The surface this nanobody covered on its target, a DUF1450 domain-containing protein from Enterococcus, ran from a stretch of strand and its adjoining loop across to the C-terminal helix, taking in both ends of the chain. It mixed glutamates with aromatic and aliphatic side chains. All structures and binding changes described here were computational predictions, not experimental observations.

Target sequence: MKPLIEFCEQNLSRQGNILLEDEELKEKADFLITSCLSMCELCGQKLFVMVEGEVIIADTTAELLEKVKSAIREWDEF

Starting nanobody: ELQLVESGGGLVQAGGSLTVSCAASGRGFSNYNMGWSRQAPGKERELVAVITSFGRTYYADTVKGRFTISRDNAKNTLYLQMNSLKPEDTAMYYCAALRLFYPARKYWGQGTQVTVSG

This is the structural model for those sequences.
């Protein structure tokens, strides 16, 4: 059972490709990129993704990657 | 903190049915993704079913069509209805709770034994 990570296309352009290229995330999760995740208030201010509908927020891509990996590892140990 | 206590395990004949329950105490049950895992002697732990905080369900292929996961957020209780039980379903069944938003938190119960004879 692989959790779904959803990216906002606009926010992803600010993140770069680090999360999409991470081998652990690619192995343990499914990715979906959409044009809008209805998070307009966050879009210009923070980096974010949704994991199974739960928002994970960070100020830098490195911080975002660490938070998302933590969540995915807990899911994998479910 | 969330504490989980499983119950309802026991001995059942092949082809029979059994419901196991997981009572949660603590705050925020409705915010947790909930799941059932099982471990038979000498085998690795296997994820059986998940129900997310938004109500989406996932099942292992080995139990699809036979097992049903559900939750009652008003009673802080998770259920697993097991039908058409087989001897290979014999295992210790563990309840788990997982919150994914930062910081991620996960809790396990101590398990309830299900034994399928015949």
């Amino acid at each position: 059972m692989k959790p779904l990570i959803e990216f906002c296309e606009q926010n992803l352009s600010r993140q770069g490709n680090i999360l999409l290229e991470d081998e652990e995330l690619k192995e343990k999760a499914d990715f979906l990129i959409t044009s809008c995740l209805s998070m307009c208030e966050l879009c210009g201010q923070k980096l974010f993704v949704m994991v199974e509908g739960e928002v994970i927020i960070a100020d830098t891509t490195a911080e975002l990657l660490e938070k998302v990996k933590s969540a995915i590892r807990e899911w994998d140990e479910f | 903190e969330l504490q989980l206590v499983e119950s309802g395990g026991g001995l059942v004949q092949a082809g029979g049915s059994l419901t196991v329950s997981c009572a949660a105490s603590g705050r925020g049950f409705s915010n947790y993704n909930m799941g059932w895992s099982r471990q038979a002697p000498g085998k690795e732990r296997e994820l059986v079913a998940v129900i997310t905080s938004f109500g989406r369900t996932y099942y292992a292929d080995t139990v699809k069509g036979r097992f049903t996961i559900s939750r009652d957020n008003a009673k802080n209780t998770l259920y697993l209805q097991m039908n058409s039980l087989k001897p290979e379903d014999t295992a210790m069944y563990y309840c788990a709770a997982l919150r994914l938003f930062y910081p991620a938190r996960k809790y396990w119960g101590q398990g309830t034994q299900v034994t399928v004879s015949g």

Residues are numbered sequentially along each chain, not by an antibody scheme. Each candidate was made from, and compared with, the parent sequence, meaning the best design up to that point.

## Candidate 1: T52R/L98H/K106N

T52R/L98H/K106N was predicted to be deleterious. In the parent's CDR3, L98 lay against target E74, W75 and F78, and K106 formed salt bridges with target E74 and E77; T52 in CDR2 only grazed the surface. The variant could not be placed reliably, leaving its contacts unknown. Losing nonpolar packing or charge pairing could each have mattered.

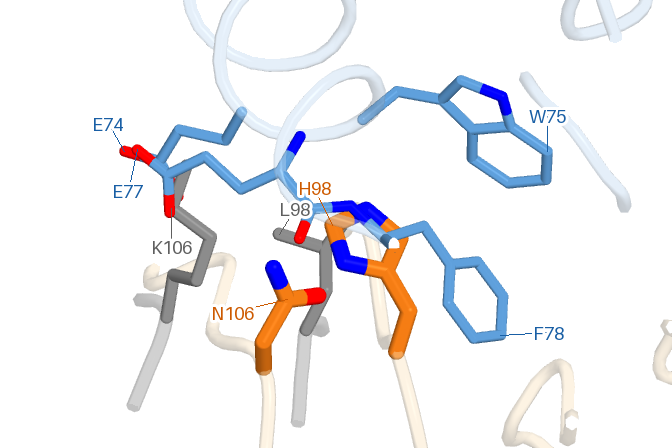
Binder edits L98H/K106N are shown with old side chains in gray, new ones in orange, and target E74, W75, E77 and F78 in blue. The close-ups each come from a single predicted structure, whose polar contacts are dashed; the text goes by what most predictions agree on, which may be fewer bonds.

## Candidate 2: L98R/K106R

L98R/K106R was expected to reduce affinity, and gave no dependable binding geometry. Arginine preserved the positive charge at binder position 106, so suspicion fell more on the charge replacing leucine beside the target's aromatic rings, although the edits were not separated.

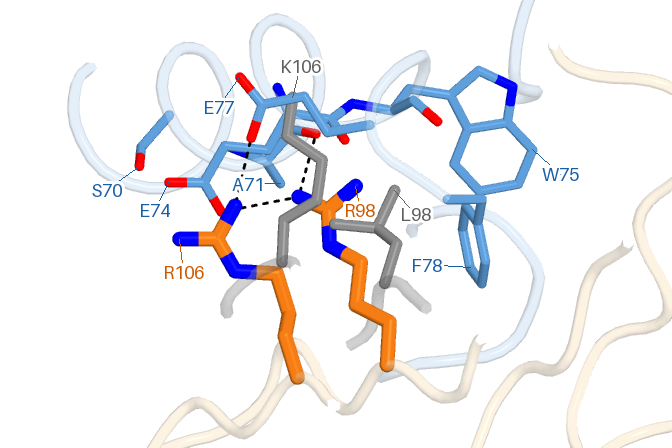
L98R/K106R is shown with target S70, A71, E74, W75, E77 and F78.

## Candidate 3: R99H/L100Y

The CDR3 pair R99H/L100Y was computed to be unfavorable. Binder R99 had only brushed target E54, whereas L100 nestled among target V51, E54, A71 and W75 and made a backbone hydrogen bond to E54. Tyrosine may have been too large for that space, but the variant's placement was too uncertain to tell.

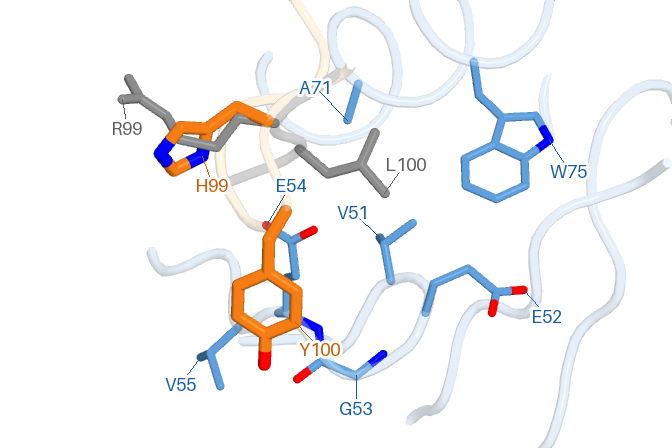
R99H/L100Y is overlaid on the parent's pose, near target V51, E54, A71 and W75.

## Candidate 4: N33K/L98N

A reduction in affinity was expected from N33K/L98N. N33, in the binder's CDR1, had hydrogen-bonded to target E54 and rested against target F78. No trustworthy complex emerged. Lysine might in principle pair with a glutamate, but both edits made the surface facing F78 more polar.

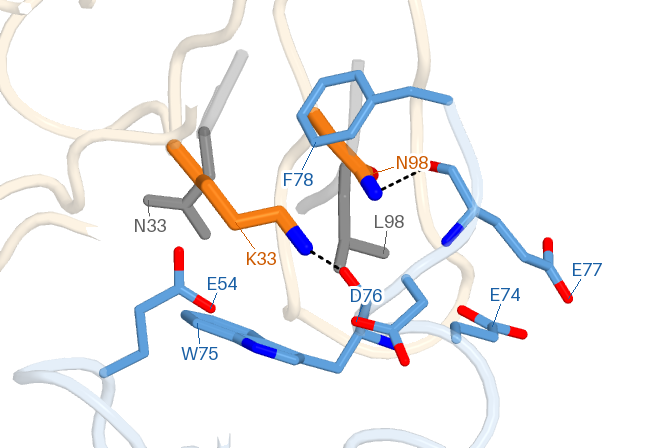
N33K/L98N is shown with target E54, E74, W75 and F78.

## Candidate 5: Y59F/L98K

Y59F/L98K was predicted to be deleterious, with no well-defined pose. Binder Y59 had made only glancing contact with target M1, so removing its hydroxyl seemed the smaller change. The likelier cause was lysine at binder position 98, since a charge is costly to shield from water.

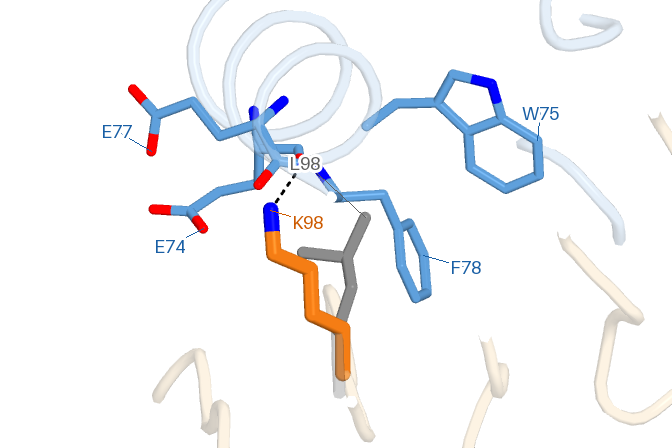
L98K is shown with target E74, W75, E77 and F78.

## Candidate 6: L98D

On its own, L98D was computed to be unfavorable, tying a loss directly to this binder position. The new contacts could not be established. Aspartate presumably gave up leucine's packing against target W75 and F78 while bringing a negative charge near target E74.

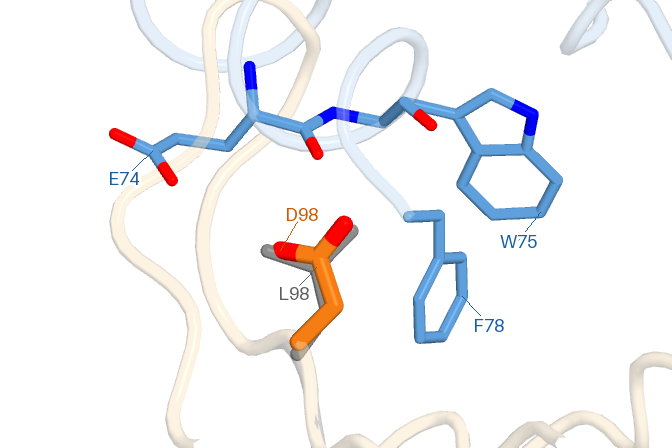
L98D is overlaid on the parent's pose, beside target E74, W75 and F78.

## Candidate 7: N33K/Y58W/L98Y

N33K/Y58W/L98Y was expected to reduce affinity. Y58, in CDR2, had packed against target M1 and W75 and hydrogen-bonded to target E52. Tryptophan lacks that hydroxyl, and every edit enlarged a contacting side chain. Crowding was plausible, but without a reliable pose no single edit could be blamed.

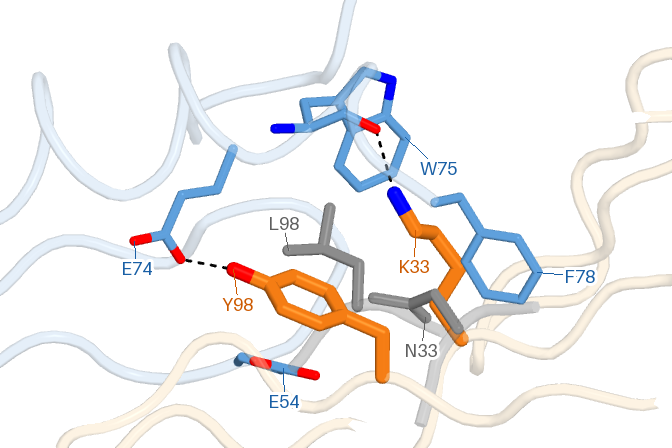
N33K/L98Y is shown with target E54, E74, W75 and F78.

## Candidate 8: N33Y/G35L/L98H

The combination N33Y/G35L/L98H was predicted to be deleterious. These binder positions all faced target F78, with G35 just reaching it, so larger residues may have left the ring too little room. The bound arrangement was again unresolved, and the starting design remained the parent sequence.

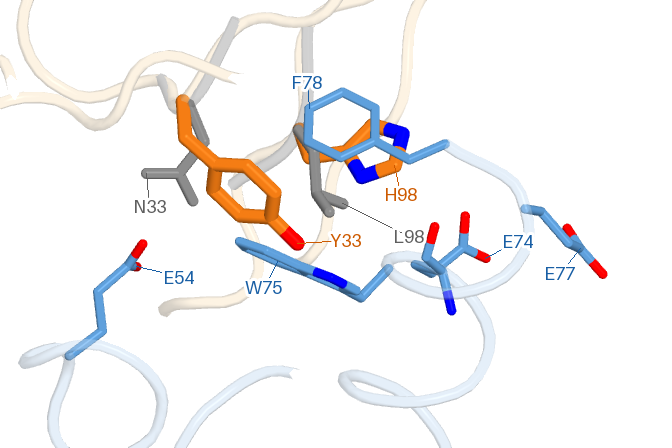
N33Y/L98H is overlaid on the parent's pose, near target E54, E74, W75 and F78.

## Candidate 9: N33H

N33H was expected to enhance affinity and was carried forward. Histidine kept asparagine's hydrogen bond to target E54 and its contact with F78, while adding packing against target E52, E54 and W75. A compact polar ring apparently served both roles, outweighing the loss of binder F101's packing against target E54.

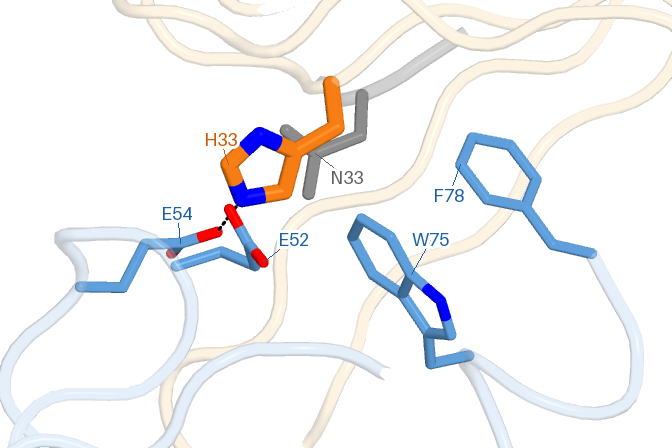
N33H is shown with target E52, E54, W75 and F78.

## Candidate 10: V50F

V50F was computed to be strongly unfavorable and was dropped. In the parent sequence, this CDR2 valine sat against target W75 and F78; with phenylalanine, no credible pose was found. Both residues are hydrophobic, which suggested a problem of size or shape in an already filled space.

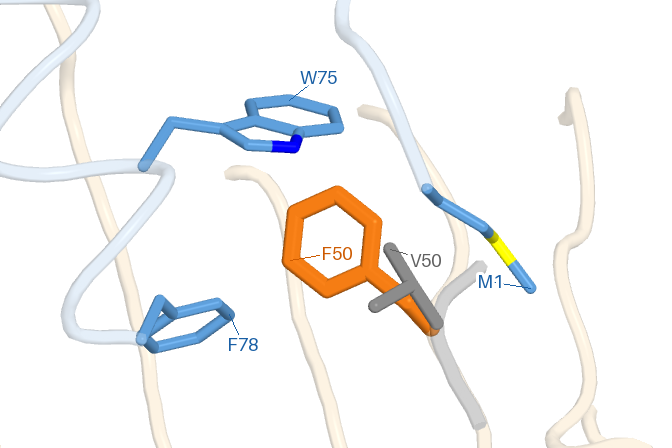
V50F is shown with target M1, W75 and F78.

## Candidate 11: S53L/A104N

S53L/A104N was predicted to be beneficial, and both edits entered the parent sequence. In CDR2, S53 had lacked a stable contact, whereas leucine reached target E54. In CDR3, N104 retained alanine's packing against target E74 and added a hydrogen bond to target S70 on the helix. Either gain, or both, could have been responsible.

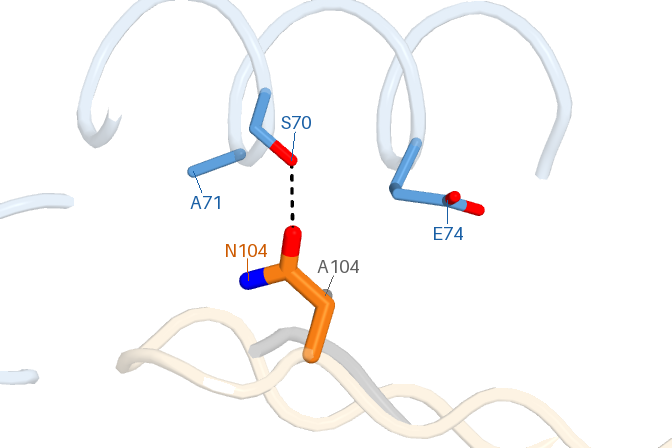
A104N is shown with target S70, A71 and E74.

## Candidate 12: N104Y

N104Y was expected to reduce affinity sharply and was not kept. Tyrosine still packed against target E74 but hydrogen-bonded to it instead of target S70, while binder K106 lost its hydrogen bond to the backbone of target E77. The bulky ring may have disturbed how CDR3 lay along the helix.

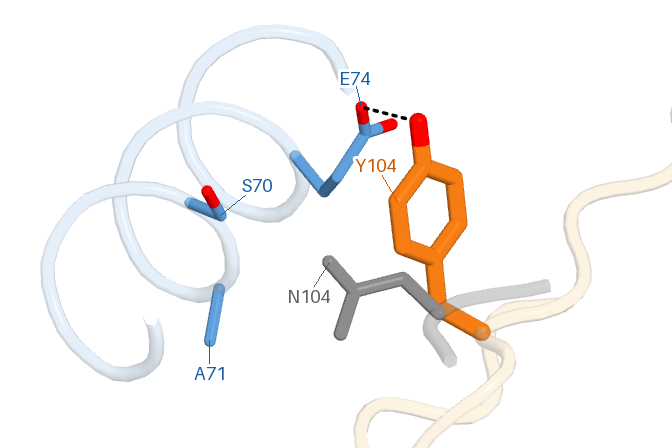
N104Y is shown with target S70, A71 and E74.

## Candidate 13: F101K

F101K was predicted to be neutral, leaving the parent sequence unchanged. The backbone hydrogen bond to target E54 survived, as main-chain contacts often do when a side chain changes. Binder R99 gained a salt bridge with target E54, perhaps offsetting binder Y102's lost contact with target K67 and N104's with target S70 and E74.

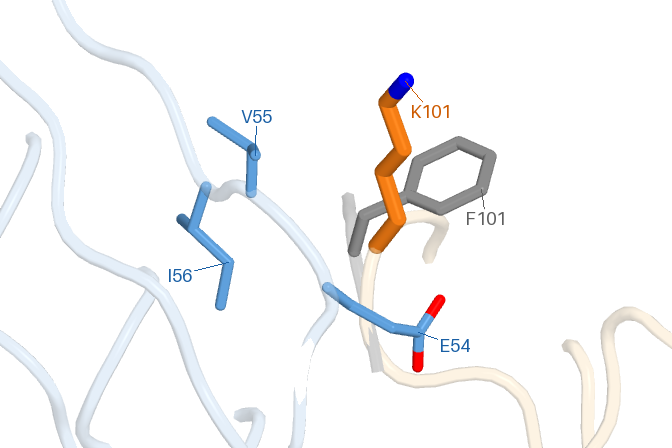
F101K is shown with target E54, V55 and I56.

## Candidate 14: N31D/N104P

N31D/N104P was computed to be favorable and became the parent sequence. Binder P104 traded the hydrogen bond to target S70 for packing against it, and stayed against target E74. Binder position 31 made no lasting contact before or after. Proline might have stiffened CDR3, but the contacts neither explained the gain nor assigned it to one edit.

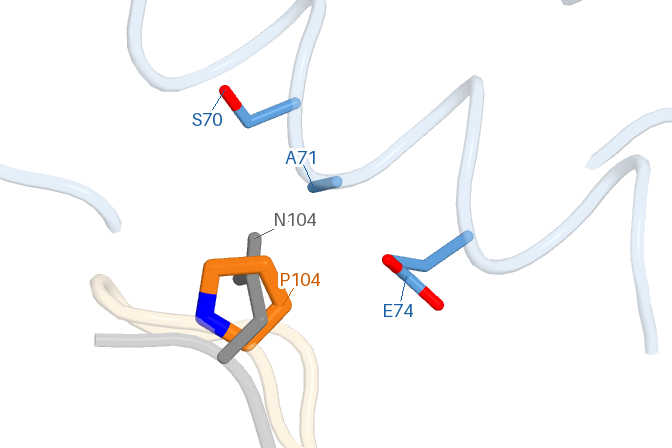
N104P is shown with target S70, A71 and E74.

## Candidate 15: H33N/F101K/P104N

H33N/F101K/P104N was expected to enhance affinity, and all its edits were retained. Binder N33 kept the hydrogen bond to target E54 and contact with F78 but gave up histidine's wider packing. Binder K101 preserved the backbone bond to target E54, and N104 restored the hydrogen bond to target S70.

The contacts offered no clear explanation. Histidine had earlier outranked asparagine at position 33, and F101K alone had made little difference, so the value of these residues probably depended on the surrounding sequence.

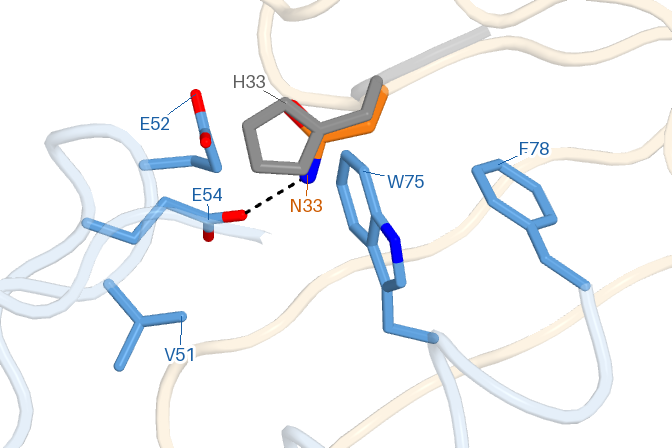
H33N is shown with target V51, E52, E54, W75 and F78.

## Candidate 16: L53T/Y58P

L53T/Y58P was predicted to be highly deleterious and was discarded. Binder T53 lost leucine's contact with target E54. Binder P58 still touched target M1 and W75 but no longer packed against or hydrogen-bonded to target E52. Despite new packing by binder L47, F54 and R56, binder N33 lost its hold on target E54 and F78, and binder S37 its hydrogen bond to the F78 backbone. Such scattered changes suggested a shifted interface, though neither edit was tested alone.

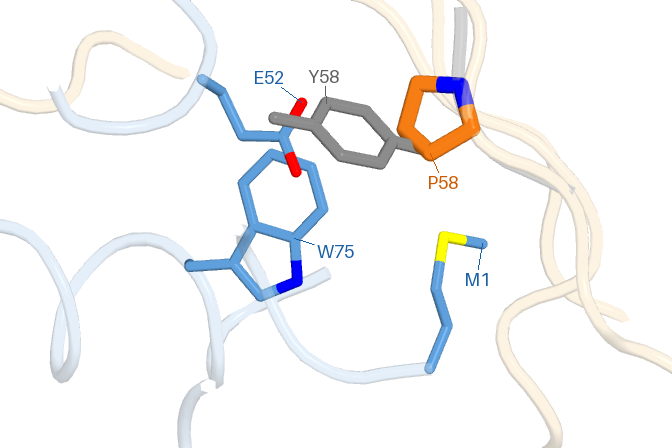
Y58P is shown with target M1, E52 and W75, with the parent binder overlaid on the new pose.

## What the predictions favored

The best design was candidate 15, which differed from the start by N31D/S53L/F101K/A104N. Together, these edits were expected to enhance affinity greatly.

Final nanobody: ELQLVESGGGLVQAGGSLTVSCAASGRGFSDYNMGWSRQAPGKERELVAVITLFGRTYYADTVKGRFTISRDNAKNTLYLQMNSLKPEDTAMYYCAALRLKYPNRKYWGQGTQVTVSG

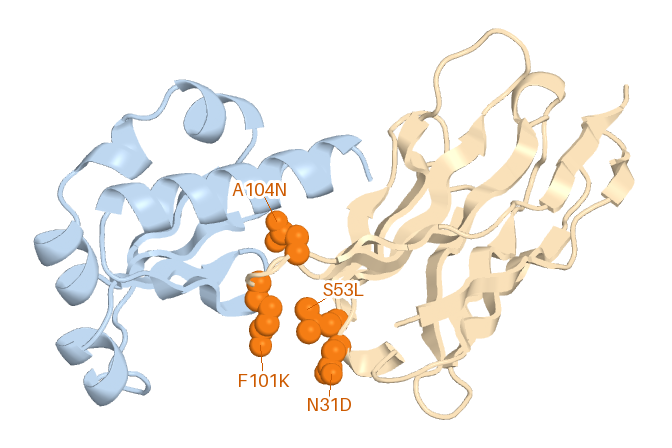
The final complex is shown with the target in pale blue, the binder in pale orange, and side chains that differ from the start as orange spheres.

The predictions favored a largely nonpolar cradle for target W75 and F78, built from binder V50, A96, L98 and L100 with framework L47 and W108. Valine at 50 and leucine at 98 had support from single edits; the evidence for leucine at 100 came from a paired edit.

Around that core, the favored design offered polar partners: binder N33 and the backbone at 100 and 101 for target E54, Y58 for target E52, a positive K106 for target E74, and framework S37 and R45 for the target's C-terminal backbone. Binder position 33 accepted asparagine or histidine depending on context, 101 accepted phenylalanine or lysine, and 104 suited a compact asparagine or proline. Leucine at 53 and aspartate at 31 accompanied gains but were never isolated.

The predictions argued against aspartate at binder position 98, and probably other charged or polar residues there, against large aromatic rings at 50 or 104, and against replacing L53 and Y58 together with residues that lose contact with the target's glutamates.